Reshaping a minibinder against a short-chain dehydrogenase/reductase

The binder covers one side of a helix, along with part of a nearby strand, on a short-chain dehydrogenase/reductase (SDR) from Burkholderiales. This surface mixes hydrophobic side chains with charged ones, mostly lysine and arginine. The binder is a 70-residue miniprotein built from strands and a helix. All structures here are predicted, and every effect on binding is a computed judgment of the modelled interface, not a measurement.

Target sequence: MARYEFVSPFAKKTAILNNVLKSFDLTGRRALVTGSSTGIGFALARGLGGAGARVILNGRNEARLQDAVRMLREEGIEADAVGFDATSPADVSDAIERIETRIGPIDILVNNAGMQRRAPLEDFSHEQWRELMRTNVDSVFLVGKTVARHMIGRGAGKIIMWRTSSAPRFFSRAMRRSS

Starting binder: MKEVVIMAAKDKNGDEWKLIMREDGSVILYNSKEKKIYKEAKNDKDAREVLEKFKEIEEKSDGFNVKEIL

In silico complex, binder last:
């Protein structure tokens, strides 16, 4: 039986890169990166694609998602986009099923927790911020468990979790602009 | 093996807590330092209480430290 591997979000960036890229050749593997049309999710998808993986991007903004796919393809990376709302159980279930049946088994999940913003960060109450972070945990769990069921079924896979909860106060203005 | 770690949190004391999905569809909340299961749901559809406990732990972690928020 192939072994499962989990990369803790508390590992340093170097350790995360070492765990993902230790093989140096991900040819024939598929990597789903959630929240990957911009930012750190895009950078991780680009790194996996540079190592040979077929990358599957996810984001809510279709135009940005298609731009991200185009950029990766221009670099010679095999990339696809699958739009779904990670907060919707039905969307997640349908999207993962489509990937697994039409693209192929998800060998690597980068579960990149995103933020859903409803107001500028400086206007968020402490309670609104807490609720946003709790909703992000729900989304990460939903995607993670759905992909994990497929990985358990075939006895192989890697889940990498990117942590987003530690920075909101120090990036209040900057954070409300990009994701 | 027949289980997958799907999420992790680290509490104030440095303990790593894991949400693990097992082959039978159950989900457990596991403390890696104490090597103990703290909560279990028999399947992932009914994992609300397990997930809520995980959220409580994460809210108290250094990564979500309320003390640093002012």
């Amino acid at each position: 039986m192939a072994r499962y591997e989990f990369v803790s979000p508390f590992a340093k960036k170097t350790a995360i890169l070492n765990n993902v890229l230790k093989s140096f050749d991900l040819t024939g593997r598929r990597a789903l990166v959630t929240g990957s049309s911009t930012g750190i999710g895009f950078a991780l998808a680009r790194g996996l694609g540079g190592a040979g993986a077929r990358v599957i991007l996810n984001g809510r903004n279709e135009a940005r998602l298609q731009d991200a796919v185009r950029m990766l393809r221009e670099e010679g990376i095999e990339a696809d986009a699958v739009g779904f709302d990670a907060t919707s159980p039905a969307d997640v279930s349908d999207a993962i099923e489509r990937i697994e049946t039409r693209i192929g088994p998800i060998d690597i999940l980068v579960n990149n927790a995103g933020m859903q913003r409803r107001a500028p960060l400086e206007d968020f109450s402490h309670e609104q911020w807490r609720e946003l972070m709790r909703t992000n945990v729900d989304s990460v769990f939903l995607v993670g468990k759905t992909v994990a069921r497929h990985m358990i079924g075939r006895g192989a896979g890697k889940i990498i979790m990117w942590r987003t909860s530690s920075a909101p106060r120090f990036f209040s203005r900057a954070m409300r602009r990009s994701s | 093996m027949k289980e997958v770690v799907i999420m992790a949190a680290k509490d104030k004391n440095g303990d790593e807590w894991k949400l693990i999905m097992r082959e039978d569809g159950s989900v457990i909340l596991y403390n890696s330092k104490e090597k103990k299961i703290y909560k279990e749901a028999k399947n992932d559809k009914d994992a609300r209480e397990v997930l809520e406990k995980f959220k409580e732990i994460e809210e108290k972690s250094d990564g979500f430290n309320v003390k640093e928020i002012l």

Each mutant is made from the best design so far and compared with it. Substitutions are always in the binder.

With Leu70→Asn, the modelled interaction gets stronger. Neither side chain at this last position holds a steady contact with the target, so the contacts don't explain the gain, although the binder does shift its pose. Asn70 is carried forward.

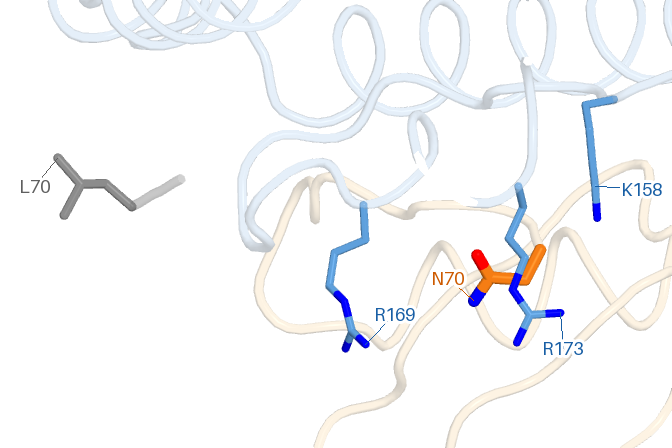
Leu70→Asn near the target's Lys158, Arg169 and Arg173, with the old side chain in gray, the new one in orange and target residues in blue. Each close-up shows one of several predicted models, with close polar atoms joined by dashes; the text goes by what most predictions agree on, which may be fewer bonds.

Phe64→Pro + Glu68→Ile leaves predicted binding about the same. Loop residue Phe64 lies against the target's Arg163, whereas the proline, in a shifted pose, meets its His126. Strand residue 68 goes from no stable contact to grazing the target's Phe171. This looks like an even trade, and neither substitution is kept.

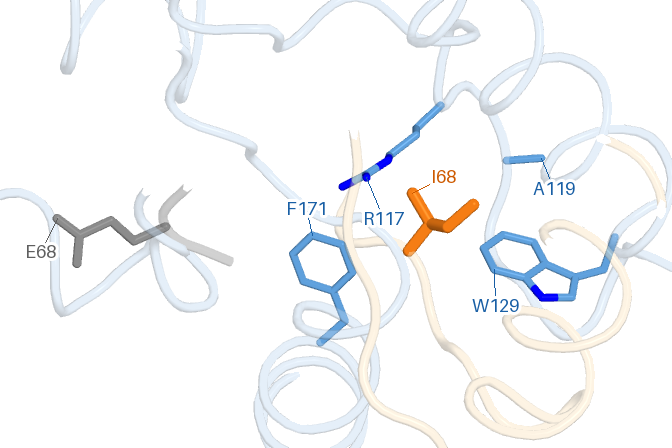
Glu68→Ile, with the target's Arg117, Ala119, Trp129 and Phe171.

The Lys55→Arg mutant is predicted to bind more weakly. On the binder's helix, both side chains form a salt bridge with the target's Asp138 and rest against its Val137 and its like-charged Arg134. However, the pose moves, and the binder's Glu59 stops packing against the target's Arg130 and Arg134. The bulkier guanidinium group may fit less well beside another arginine, so lysine stays.

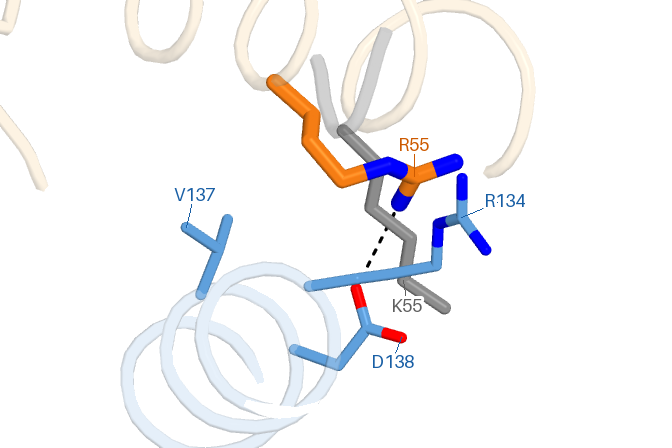
Lys55→Arg among the target's Arg134, Val137 and Asp138.

Leu19→Met + Val66→Ile is computed to be unfavorable. Strand residue 19 touches the target's Phe141 either way. In the binder's last strand, Val66 sits against the target's Lys13 and Thr164, but isoleucine finds no lasting partner, and the binder's Glu59 again comes off the target's Arg134. Those losses could account for the result, though either substitution might cause them.

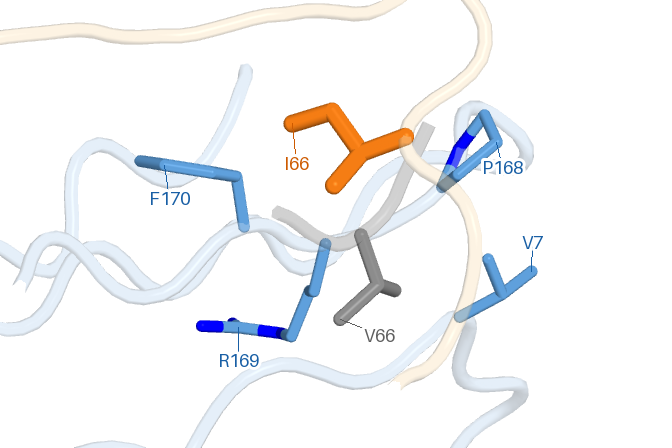
Val66→Ile, with the target's Val7, Pro168, Arg169 and Phe170.

For Ile6→Met + Glu58→Phe + Ile69→Val, the modelled interaction gets weaker. In the first strand, Met6 keeps isoleucine's contacts with the target's Phe141, Gly144 and Lys145 and adds Ala148. Helix residue 58 gives up a salt bridge with the target's Arg163 to lie on its Met133 and Val137, while Val69 brushes its Tyr4, where isoleucine had no steady partner. The lost salt bridge may matter, but the three effects can't be separated.

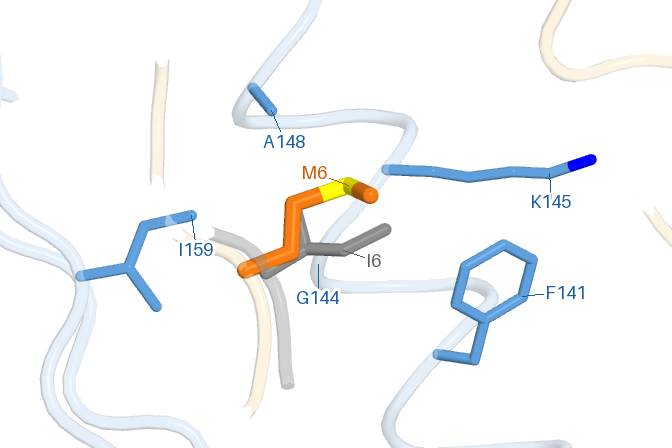
Ile6→Met beside the target's Phe141, Gly144, Lys145, Ala148 and Ile159.

Ile6→Tyr on its own is computed to be strongly unfavorable, and the binder can no longer be placed reliably. Isoleucine fits against the target's helix at Gly144, between Phe141 and Lys145. A glycine leaves a shallow hollow on a helix, which probably takes an aliphatic side chain more easily than a long, rigid ring with a hydroxyl tip.

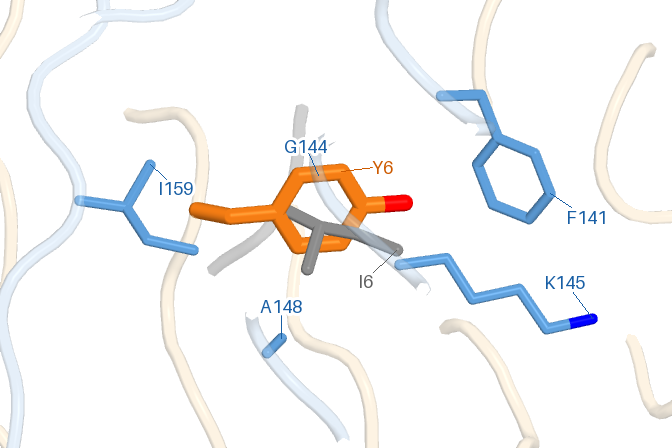
Ile6→Tyr, with the target's Phe141, Gly144, Lys145, Ala148 and Ile159.

Asn65→Phe makes no real difference to the modelled interaction. This residue in the last strand exchanges a hydrogen bond to the target's Ser165 for packing against its Lys13 and Thr164. The new surface contact seems roughly to pay for the lost polar one, and the design stays as it is.

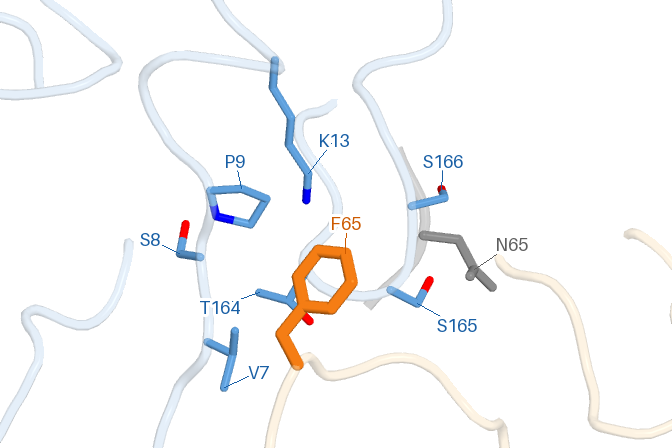
Asn65→Phe near the target's Lys13, Thr164 and Ser165.

Combining Phe64→Pro + Asn65→Phe + Glu68→Ile is also computed to be about neutral. Pro64 meets the target's Phe10 instead of Arg163, and the previously free position 68 settles on its Ile160. The binder's last strand now pairs with the target's strand through backbone hydrogen bonds: Phe65 to Arg163 (replacing the bond to Ser165), Lys67 to Met161 and Ile69 to Ile159. Why this pairing brings no gain is unclear, and the mutant is set aside.

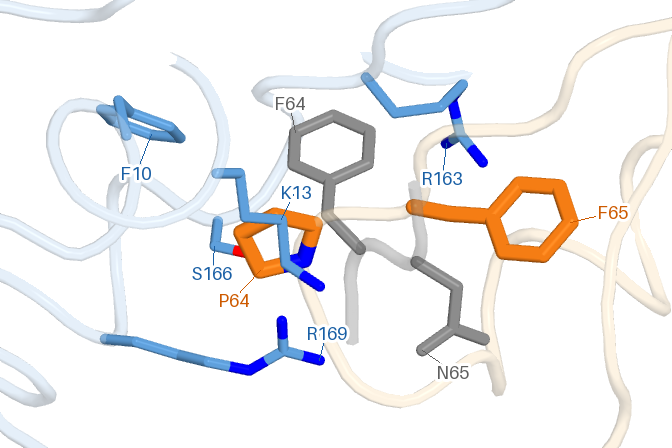
Phe64→Pro + Asn65→Phe, with the target's Phe10, Lys13, Arg163, Ser166 and Arg169.

Lys55→Arg + Asn70→Thr weakens the modelled interaction. Arg55 again keeps lysine's partners, and Thr70 only skims the target's Met175. Meanwhile the target's Arg134 loses its salt bridge with the binder's Glu52 and its packing with Glu59. The resemblance to the single mutant suggests that arginine at 55 unsettles this cluster of charges.

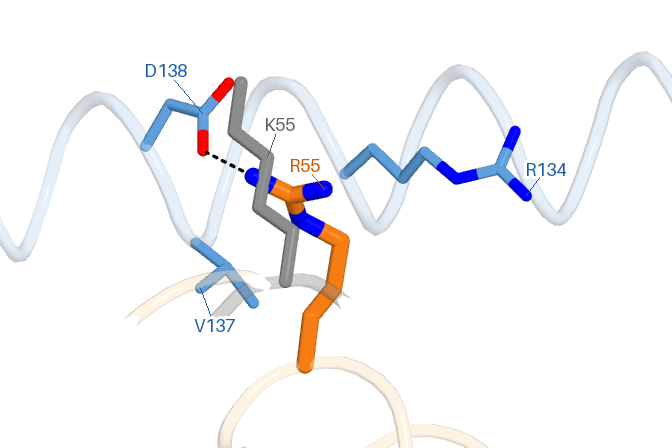
Lys55→Arg, with the target's Arg134, Val137 and Asp138.

Weaker binding is predicted for Ala47→Met + Val66→Tyr. Helix residue 47 still touches the target's Phe141, but Tyr66 loses valine's contacts with its Lys13 and Thr164. The binder's Asp44 also loses its backbone hydrogen bond and packing with the target's Lys145, and Glu59 slips off its Arg134. Either larger side chain could be nudging the binder out of place.

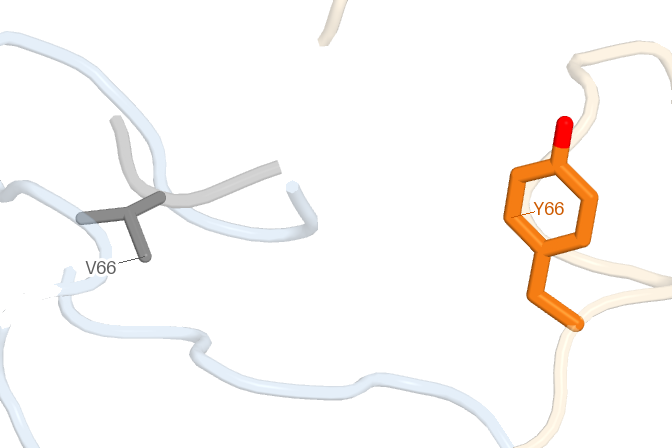
Val66→Tyr, with no target residue close enough to be drawn.

Asp44→Ser + Lys67→Glu is predicted to bind far more weakly, with no dependable pose. Loop residue Asp44 forms salt bridges with the target's Lys145 and Arg149, which neutral serine cannot do. Lys67 has no steady contact to lose, so the missing aspartate is the more obvious suspect, although this pair doesn't prove it.

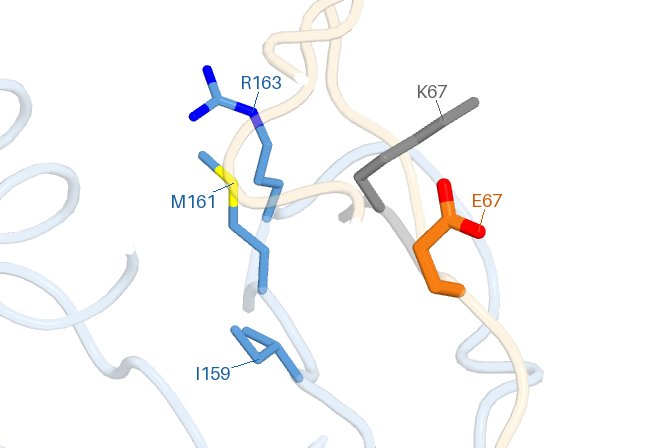
Lys67→Glu laid onto the earlier pose, near the target's Ile159, Met161 and Arg163.

With Met21→Lys + Lys67→Ile, the modelled interaction gets much weaker and the docking becomes uncertain. From the second strand, Met21 lies across the target's Lys145, Ala148 and Ile152. Lysine would bring a positive charge to a partly hydrophobic patch that already has one, a plausible cause. Position 67, which starts without a stable contact, may also contribute.

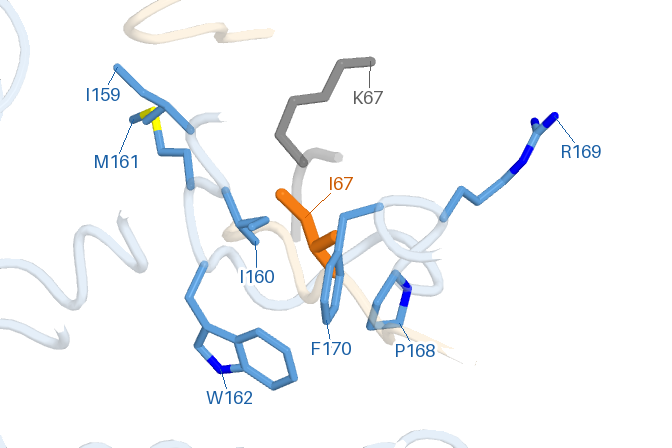
Lys67→Ile laid onto the earlier pose, beside the target's Ile159, Ile160, Met161 and Trp162.

Met21→Trp + Leu51→Arg + Glu59→Asp is computed to be highly unfavorable, and no trustworthy complex emerges. Each substitution has a possible cost. Tryptophan is much bulkier than the methionine on the target's Ala148 and Ile152, arginine replaces a leucine resting on its Phe141, and aspartate shortens the reach to its Arg130 and Arg134. The blame can't be assigned to any one of them.

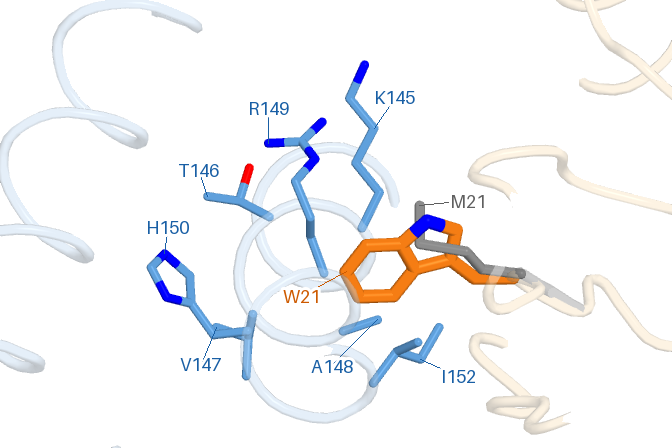
Met21→Trp laid onto the earlier pose, with the target's Lys145, Ala148, Arg149 and Ile152.

Predicted binding drops sharply with Met7→Ile + Asn65→Asp. In the first strand, Met7 spans the target's Val137, Val140, Phe141 and Met161, while the shorter, branched isoleucine reaches only Val140 and Phe141. Asp65 makes just a glancing contact with the target's Ser165 in place of a hydrogen bond, and the binder's Glu59 loses its packing on both target arginines. Poorer filling of the hydrophobic patch is a likely contributor.

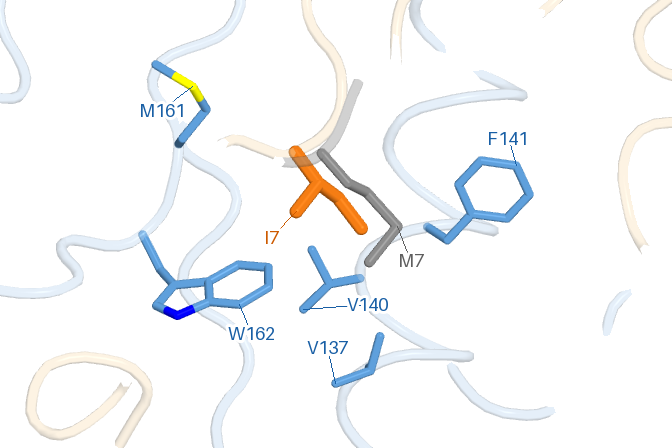
Met7→Ile against the target's Val137, Val140, Phe141, Met161 and Trp162.

Gly25→Asp leaves the modelled interaction essentially unchanged. Where glycine in the third strand had no steady contact, aspartate forms a salt bridge with the target's Arg149. But the binder's Asp44 loses its backbone hydrogen bond to the target's Lys145, and Ala47 leaves its Phe141. Gain and losses appear to cancel, and glycine is retained.

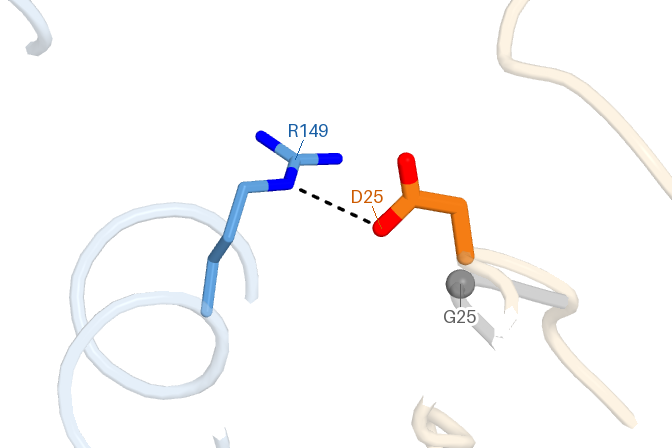
Gly25→Asp next to the target's Arg149.

The Lys67→Ala + Glu68→Ile mutant is predicted to bind more tightly. Neither original residue holds on to the target, but Ala67 now makes a backbone hydrogen bond with its Met161, and Ile68 packs against its Ile160. The binder's Met21 loses touch with the target's Ala148. Removing two long, charged side chains may help the strands lie together. Ile68 has also appeared in two neutral mutants, so the credit goes to the pair, which becomes the best design so far.

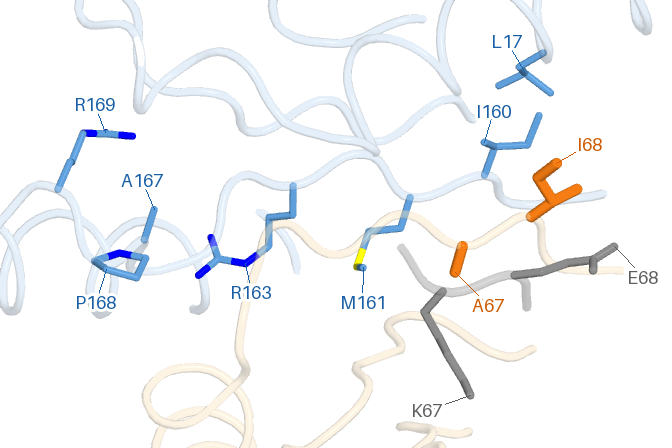
Lys67→Ala + Glu68→Ile, with the target's Leu17, Ile160, Met161 and Arg163.

Glu58→Tyr + Asn65→Phe is computed to be favorable. Tyr58 gives up the salt bridge to the target's Arg163, but covers its Met133, Val137, Met161 and Arg163 and makes a backbone hydrogen bond with that arginine. Phe65 keeps asparagine's backbone bond to Arg163 and adds packing on the target's Phe6, Met161 and Arg163. The binder's Ala8, Glu16 and Lys18 also pick up contacts with the target's N-terminal segment.

Both substitutions are kept. Phe65 alone was neutral on an earlier design, and Phe58 was part of an unfavorable triple, so the benefit may depend on tyrosine, on the combination or on the strands already being paired.

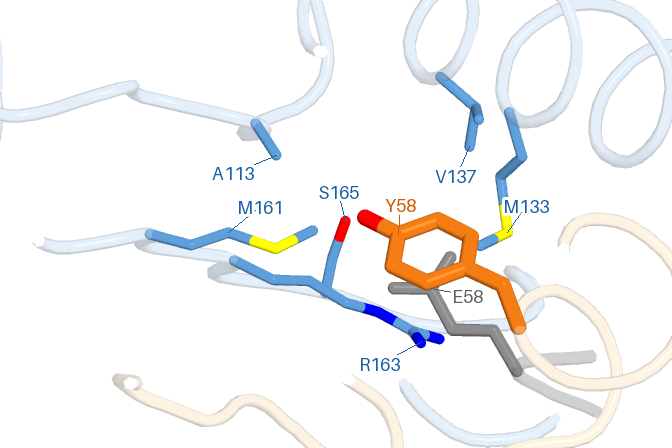
Glu58→Tyr among the target's Ala113, Met133, Val137, Met161, Arg163 and Ser165.

Val4→Ala + Ile6→Leu + Ile69→Leu strengthens the modelled interaction. In the first strand, Ala4 keeps only the target's Ile152, letting go of Ala148 and Ile159, while Leu6 has the same partners as isoleucine. Leu69 retains its packing and backbone bond with the target's Ile159 and extends to its Tyr4 and Met161. Elsewhere, the binder's Met1 gains a backbone bond to the target's Gly155 and Met21 regains Ala148, though Ser61 loses a hydrogen bond to Arg163 and Val66 leaves Ile16. The three may repack well as a group, and all are kept.

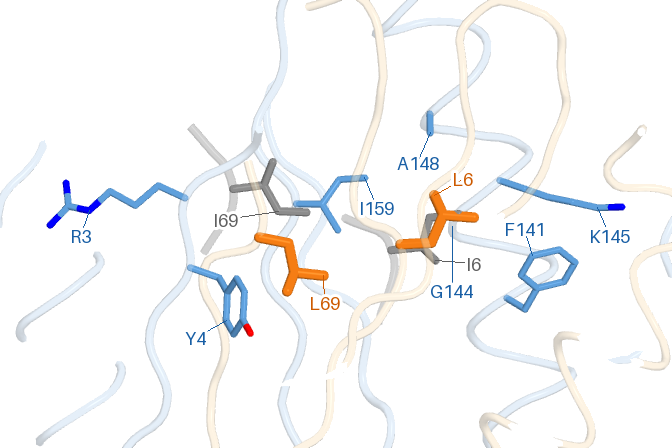
Ile6→Leu + Ile69→Leu, with the target's Tyr4, Phe141, Gly144, Lys145, Ala148 and Ile159.

That mutant is the best design overall. It has a confidently modelled interface and is predicted to bind far more tightly than the starting binder, from which it differs by Val4→Ala + Ile6→Leu + Glu58→Tyr + Asn65→Phe + Lys67→Ala + Glu68→Ile + Ile69→Leu + Leu70→Asn.

Final binder: MKEAVLMAAKDKNGDEWKLIMREDGSVILYNSKEKKIYKEAKNDKDAREVLEKFKEIYEKSDGFFVAILN

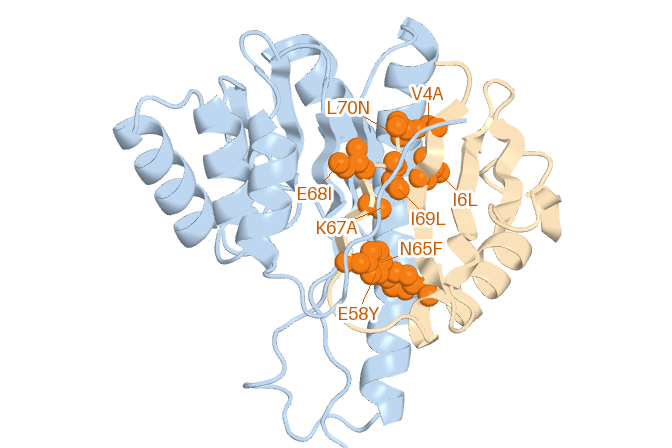
The final complex, with the target in pale blue, the binder in pale orange and the side chains that differ from the start as orange spheres.

For this target, the predictions favor hydrophobic cover along the helix from Val137 to Ile152. On the binder, that means a medium aliphatic residue at 6, flexible methionines at 7 and 21, and Ala47 and Leu51 against the target's Phe141. Matching charges border this patch: the binder's Asp44 faces Lys145 and Arg149, its Glu52 and Glu59 face Arg134, and its Lys55 faces Asp138.

They also favor a binder strand that pairs with the target's Ile159 to Arg163 and adds nonpolar packing, here from Phe65, Ala67, Ile68 and Leu69, with Tyr58 alongside. Backbone pairing does not guarantee a predicted gain, and neither does an extra salt bridge.

The clearest things to avoid in the binder are tyrosine at 6 and arginine at 55, each computed to be unfavorable alone. On evidence from combined substitutions only, the predictions also argue against removing the charge at 44, shortening Met7, putting charge or bulk at 21, charging Leu51, and enlarging Ala47 or Val66.